Scientist: The target is a DUF3892 domain-containing protein from Enterobacteriaceae: MSTYYVYAVHYDSTHSHIEQLKVAQNGCSFIYWSRQEVVNRIYRRTDEFITAVATGNGNYERGALVIIDPVDGIYYLKTVADWTTRDNLGSLPEY

The starting antibody Fv, numbered sequentially along each chain: VH: EVQLQQSGPELVKPGASVKMSCKASGYTFTDDYVHWVKQKPGQGLEWIGYIDPEDGSTKYNEKFKGKATLTSDKSSSTAYMELSSLTSEDSAVYYCARDYFFAYWGQGTLVTVSA VL: DIVMTQSPATLSVTPGDRVSLSCRASQSVEIWVHWYRQKSHESPRLLIKYPRLLNSGIPSRFSGSGSGSDFTLSINSVEPEDVGVYYCQNDDPDYWTFGSGTKLEIK

Predicted starting complex, target first:
Amino acid sequence: MSTYYVYAVHYDSTHSHIEQLKVAQNGCSFIYWSRQEVVNRIYRRTDEFITAVATGNGNYERGALVIIDPVDGIYYLKTVADWTTRDNLGSLPEY
Amino acid sequence: EVQLQQSGPELVKPGASVKMSCKASGYTFTDDYVHWVKQKPGQGLEWIGYIDPEDGSTKYNEKFKGKATLTSDKSSSTAYMELSSLTSEDSAVYYCARDYFFAYWGQGTLVTVSA
Amino acid sequence: DIVMTQSPATLSVTPGDRVSLSCRASQSVEIWVHWYRQKSHESPRLLIKYPRLLNSGIPSRFSGSGSGSDFTLSINSVEPEDVGVYYCQNDDPDYWTFGSGTKLEIK
């Protein structure tokens, strides 16, 4: 199982759903994965995803574990600390 | 709305086989595994296995290898389970369930094996 | 092989009682535990996703807690409609395991 950190998210035009996530393994180049790619990797538990919390000065700390939450046939991305029914990866930057 | 509609009850003789169906609607059938669960009368839930409708791959509880065979048909959004060499121990309700959290279950198929 | 052990096996209660149902895994399963209720002659219904996330449409009288190997489902005021068998379940990528079940009944 590989660990990826989530640095930023891109929402759809209505700001209703995450469409793409900016991720990287520690010390590696960024990858831009679709929602579905991230959902599939979490679902199969081939990878884990953790939010990267900016601390200033270009540094990051380990944030929260990203989980999937199936509601009415849709998988939402959220953190274990977040009990909403919508996509919510905290205060991650948007692009 | 997500639904899993299972085939009707089966009364079968020992040694025979039975094939039941689970028709999915309200979601993209190939996005999730379909699981099968056995429940004997008055007893708990026992996981049989799953099928990935996308590529037909399966995983079985060791206890059910050789007993259960899982297949699916993308064009009809239907998953199937066949039980072979039936004995009275196979008399149970069999559920299909959509993967991850088992949030959506079929209504169950009652199989009665009677000499 | 993970075993999910539930206690008590049967719990007889009066409407309005606060109850707690226990689920213990034979080894740590972190947060990968879910809860279901099965009413007589019905398929199981998902109540709680992960240790404490209520499924859509589940009343707030239900709550869950725990992590690792010990998990609890609580009902803060039991209603007659809550009768049924409660199952915890470990969600492992290669194998799913249901708990032994707790039957909740009205005196």

Colleague: The structures here are all models, so every effect on binding is a prediction, not a measurement.

Scientist: What does light Tyr50Trp do in CDR-L2?

Colleague: Predicted affinity falls. Tyr50 rests against target Ile67 and hydrogen-bonds to the Ile68 backbone. With tryptophan, the complex cannot be modelled reliably, perhaps because the larger ring fits poorly and lacks the hydroxyl. The starting design remains the template.

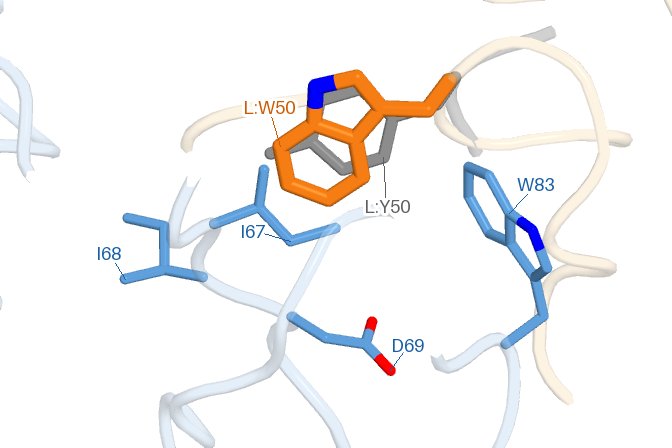
Light Tyr50Trp near target Ile67, Ile68, Asp69 and Trp83, with the old side chain gray, the new one orange and target residues blue. Only one of the repeated predictions is pictured each time, with dashes for its possible hydrogen bonds; the text counts only contacts that most of the models share.

Scientist: And light Tyr50Trp together with light Leu53Gly?

Colleague: The pair is predicted to be deleterious. Glycine removes a side chain that lies against target Asp69 and Trp83, and any room it frees does not rescue tryptophan. The binding geometry stays uncertain.

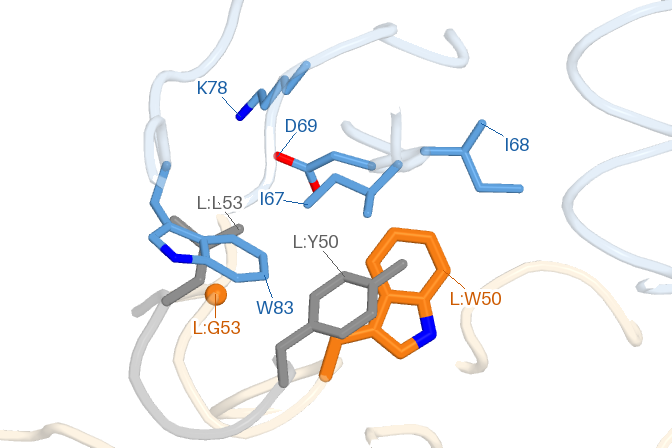
Light Tyr50Trp and Leu53Gly near target Ile67, Ile68, Asp69 and Trp83.

Scientist: What about heavy Asp99Gly and Tyr104Arg, in CDR-H3?

Colleague: The modelled interface improves, and both enter the template. Glycine gives up the aspartate's hydrogen bond and packing with target Tyr43, while Arg104 only grazes target Asp72. Heavy Phe101 gains contact with target Tyr75, so the loop may settle better, but neither mutation can be credited alone.

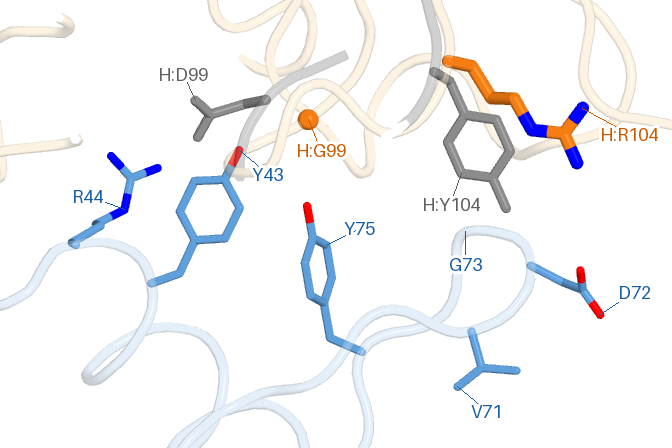
Heavy Asp99Gly and Tyr104Arg near target Tyr43, Asp72, Gly73 and Tyr75.

Scientist: How does a round with heavy Gly99Tyr, heavy Phe101Gln and light Tyr50Phe fare?

Colleague: Predicted affinity falls sharply, with no dependable placement on the target. Tyrosine may crowd the space by target Tyr43, glutamine replaces a ring touching Ile68, Pro70 and Tyr75, and light position 50 loses its hydroxyl. Any of these could matter.

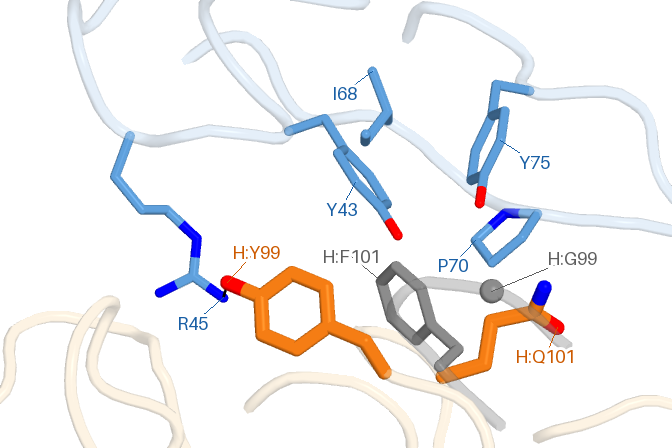
Heavy Phe101Gln and Gly99Tyr near target Tyr43, Ile68, Pro70 and Tyr75.

Scientist: Suppose we take heavy Asp32Ser in CDR-H1 and light Lys49Arg in the framework.

Colleague: They are predicted to be strongly deleterious. In the template, Asp32 hydrogen-bonds to target Tyr75, and Lys49 forms a salt bridge with target Asp69 while touching Pro70. Serine is shorter and arginine bulkier, though the resulting model is too uncertain to show which hurts.

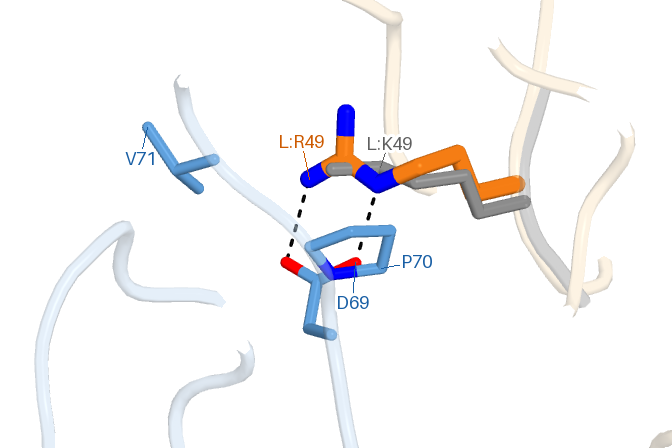
Light Lys49Arg near target Asp69, Pro70 and Val71.

Scientist: What happens with heavy Tyr100Trp, heavy Arg104Tyr and light Tyr50His?

Colleague: The modelled interface deteriorates greatly, leaving no trustworthy arrangement. Heavy Tyr100 lies against target Tyr43 and makes backbone hydrogen bonds with it and Tyr75. Tryptophan might disturb that fit, but this round also undoes Arg104 and replaces light Tyr50, so the cause is unresolved.

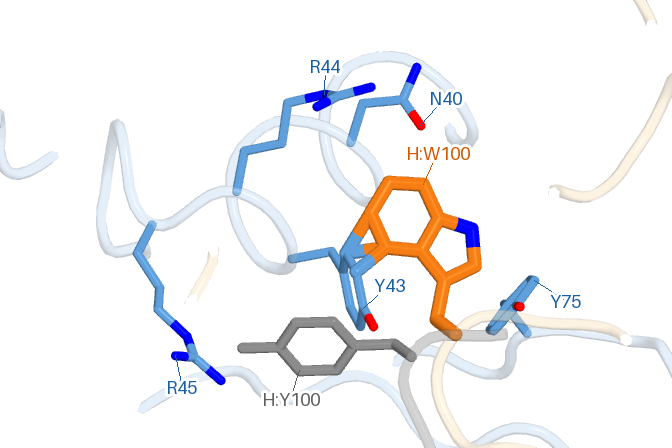
Heavy Tyr100Trp near target Tyr43, Arg44, Arg45 and Tyr75.

Scientist: And heavy Tyr100Ser and Phe101Leu with light Pro51Ala?

Colleague: There is a steep fall in predicted affinity, and no clear binding mode. CDR-H3 loses two rings that between them cover target Tyr43, Ile68, Pro70 and Tyr75. Light Pro51 has no consistent target contact, although replacing it could reshape CDR-L2.

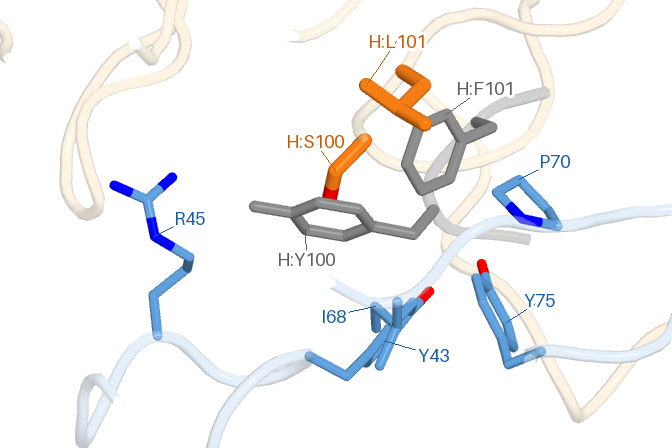
Heavy Tyr100Ser and Phe101Leu near target Tyr43, Ile68, Pro70 and Tyr75.

Scientist: What of light Pro51His with light Asp91Tyr, in CDR-L3?

Colleague: These are predicted to be highly deleterious. Asp91 only brushes target Arg45 in this template, so direct contacts explain little, and the new model is unreliable. Losing a negative charge near arginine, or the proline's rigidity, might contribute.

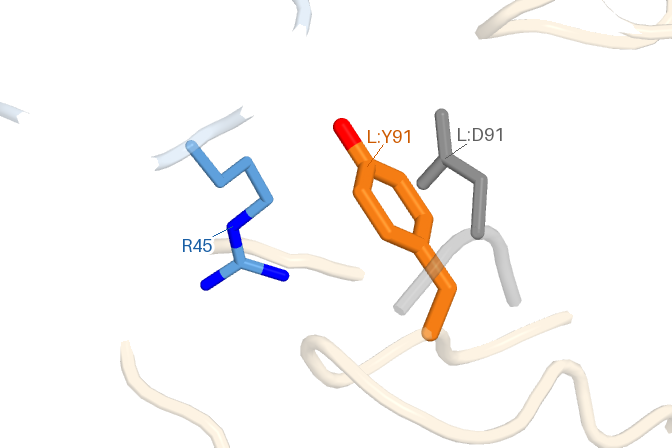
Light Asp91Tyr beside target Arg45.

Scientist: What does heavy Ala103Glu do in CDR-H3?

Colleague: Predicted affinity rises substantially, and the mutation joins the template. Alanine makes no lasting contact, whereas glutamate reaches target Pro70 and hydrogen-bonds to Tyr75, a partner that heavy Asp32 loses. Its length and carboxylate seem to suit that spot. Meanwhile light Trp32 shifts from target Arg45 to Leu65, and light Asp91 and Asp94 settle against Arg45.

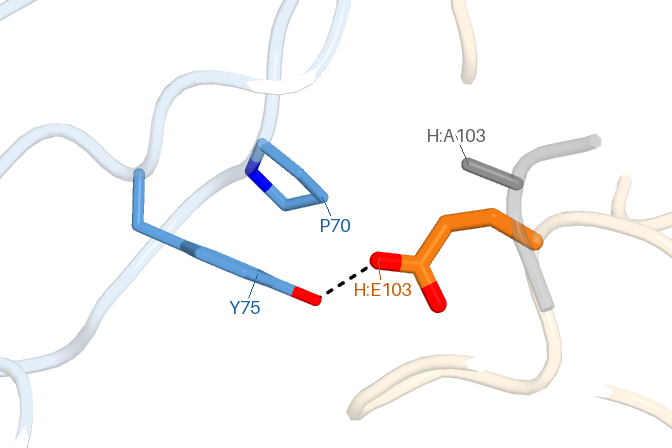
Heavy Ala103Glu beside target Pro70 and Tyr75.

Scientist: How about light Trp32Leu in CDR-L1?

Colleague: The modelled interface deteriorates markedly. Leucine does not keep the tryptophan's contact with target Leu65, and light Asp94 loses its packing and salt bridge with target Arg45. Hydrophobicity alone seems insufficient here; a ring's reach may be needed.

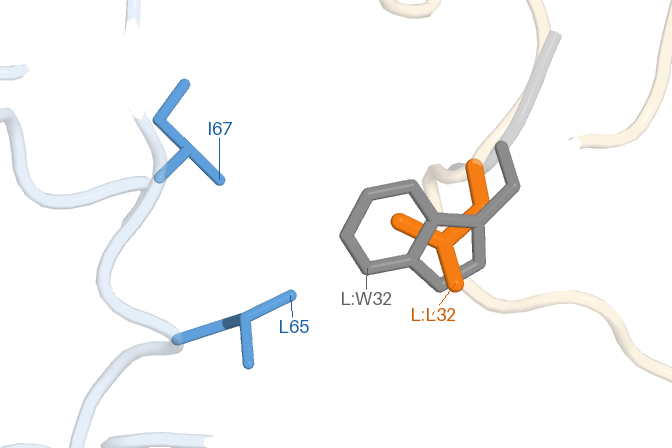
Light Trp32Leu near target Leu65 and Ile67.

Scientist: What comes of heavy Asp32Tyr, heavy Tyr100Thr and light Arg52Ser?

Colleague: Predicted affinity falls. The new Tyr32 lies against target Tyr43 and Tyr75 and hydrogen-bonds to the Gly73 backbone. However, threonine loses the tyrosine's packing with Arg45, Ile68 and Tyr75, and serine hardly reaches Trp83, which light Arg52 rests on. The losses apparently outweigh the gains.

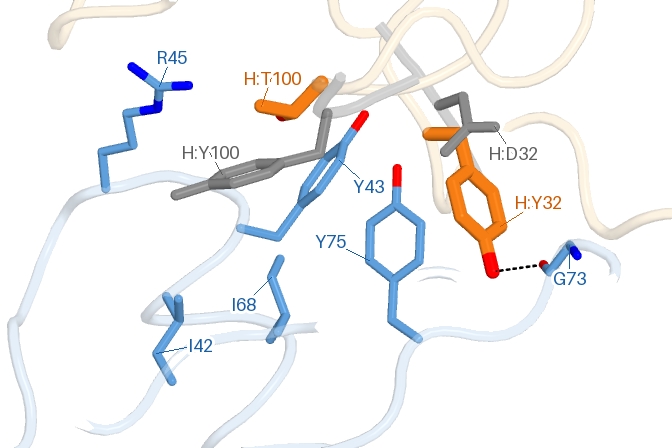
Heavy Tyr100Thr and Asp32Tyr near target Tyr43, Arg45, Ile68, Gly73 and Tyr75.

Scientist: And heavy Tyr100Glu with light Arg52Gln?

Colleague: This combination is predicted to be severely deleterious. Glutamine still touches target Trp83, but Glu100 retains only Tyr43, and heavy Glu103 loses its hydrogen bond to target Tyr75. I suspect the charge at position 100, though the round does not isolate it.

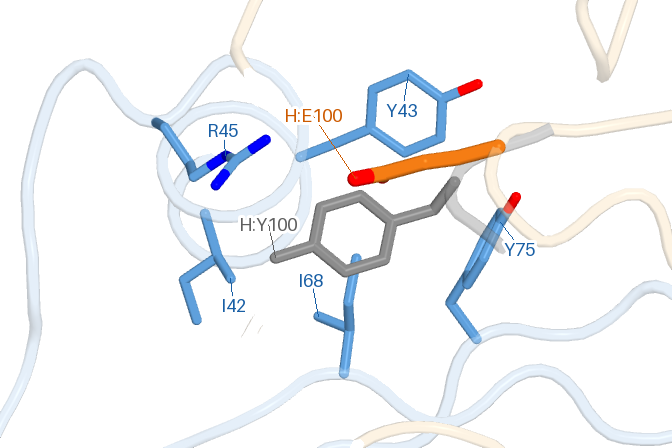
Heavy Tyr100Glu near target Tyr43, Arg45, Ile68 and Tyr75.

Scientist: What about heavy Tyr100Phe and Phe101Leu with light Trp32Tyr?

Colleague: Together they are predicted to be beneficial, and all enter the template. Phe100 keeps the tyrosine's contacts and adds target Ile42, suggesting that this site needs no hydroxyl. Leu101 holds on to target Pro70, and light Tyr32 to Leu65. Elsewhere, heavy Asp32 regains its hydrogen bond to target Tyr75, light Ser56 forms one with Asp72, and light Tyr50 reaches Val80, although light Asp94 loses its salt bridge. The credit cannot be divided among the mutations.

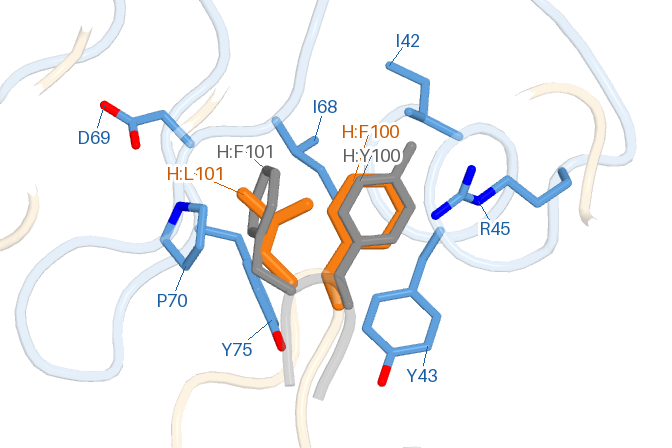
Heavy Tyr100Phe and Phe101Leu near target Ile42, Tyr43, Ile68, Pro70 and Tyr75.

Scientist: What does heavy Phe100Asp do alone?

Colleague: Predicted affinity falls a long way. The ring spans target Ile42, Tyr43, Arg45, Ile68 and Tyr75, while aspartate touches only Tyr43 and loses the backbone hydrogen bond to Tyr75. A short, charged side chain probably cannot fill this largely nonpolar site, even with an arginine nearby.

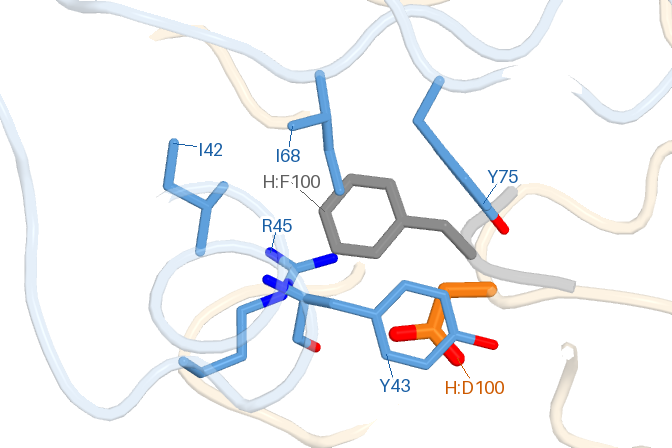
Heavy Phe100Asp near target Ile42, Tyr43, Arg45, Ile68 and Tyr75.

Scientist: And light Asp94Glu in CDR-L3?

Colleague: It is predicted to be about neutral, so the template keeps aspartate. Both acids lie against target Arg45, and the extra methylene seems to add nothing.

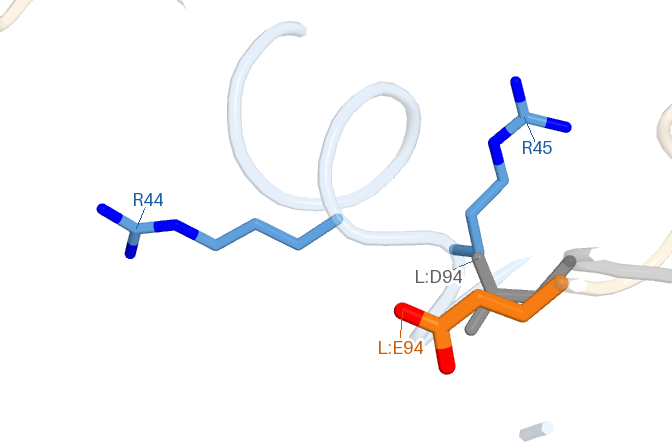
Light Asp94Glu near target Arg44 and Arg45.

Scientist: How do heavy Phe100Ser, light Glu30Asp and light Tyr95Ile fare?

Colleague: The modelled interface deteriorates. Serine preserves contact with target Tyr43 and Tyr75 but loses Ile42, Arg45 and Ile68. The shorter Asp30 in CDR-L1 scarcely reaches target Leu65, and neither residue at light position 95 engages the target steadily. Reduced packing is the likely cause.

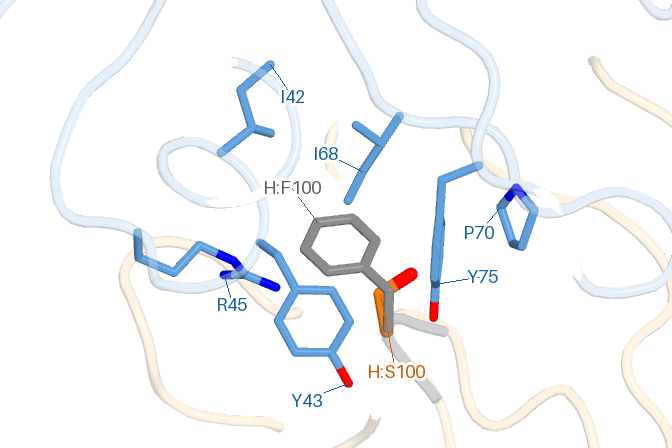
Heavy Phe100Ser near target Ile42, Tyr43, Arg45, Ile68 and Tyr75.

Scientist: Which design is best overall?

Colleague: The template carrying heavy Asp99Gly, Tyr100Phe, Phe101Leu, Ala103Glu and Tyr104Arg, plus light Trp32Tyr. Its interface is modelled with confidence, and its predicted affinity is far above the start's.

Its sequence is: VH: EVQLQQSGPELVKPGASVKMSCKASGYTFTDDYVHWVKQKPGQGLEWIGYIDPEDGSTKYNEKFKGKATLTSDKSSSTAYMELSSLTSEDSAVYYCARGFLFERWGQGTLVTVSA VL: DIVMTQSPATLSVTPGDRVSLSCRASQSVEIYVHWYRQKSHESPRLLIKYPRLLNSGIPSRFSGSGSGSDFTLSINSVEPEDVGVYYCQNDDPDYWTFGSGTKLEIK

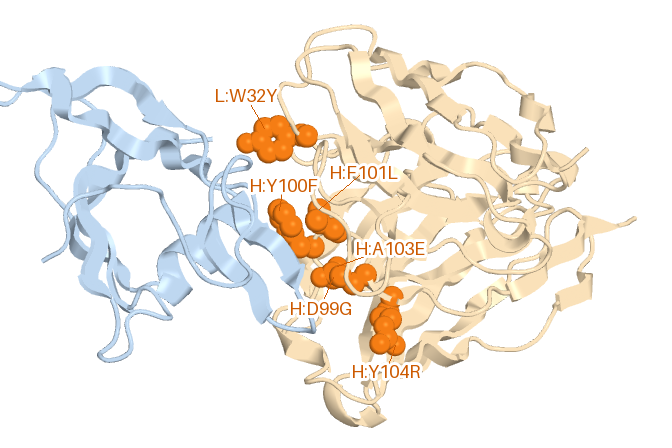
The whole final complex, with the target pale blue, the binder pale orange and side chains that differ from the start as orange spheres.

Scientist: So what does this target want from a binder?

Colleague: The predictions favor phenylalanine or tyrosine at heavy 100, packed among target Tyr43, Arg45, Ile68 and Tyr75. Beside it, they favor a hydrophobic residue at heavy 101 against Pro70, and glutamate at heavy 103 bonding to Tyr75, the clearest single gain. On the light chain, they favor an aromatic residue at 32 against target Leu65 and tyrosine at 50 along Ile67 and Ile68.

Salt bridges complete the modelled interface: heavy Asp52 with target Arg44, light Asp91 with Arg45, and light Lys49 with Asp69. Either acid serves at light 94.

The predictions argue against small polar or acidic residues at heavy 100, leucine at light 32 and tryptophan at light 50. Other replacements for light Tyr50 also fare poorly, but appear only in combinations, so that warning is less certain.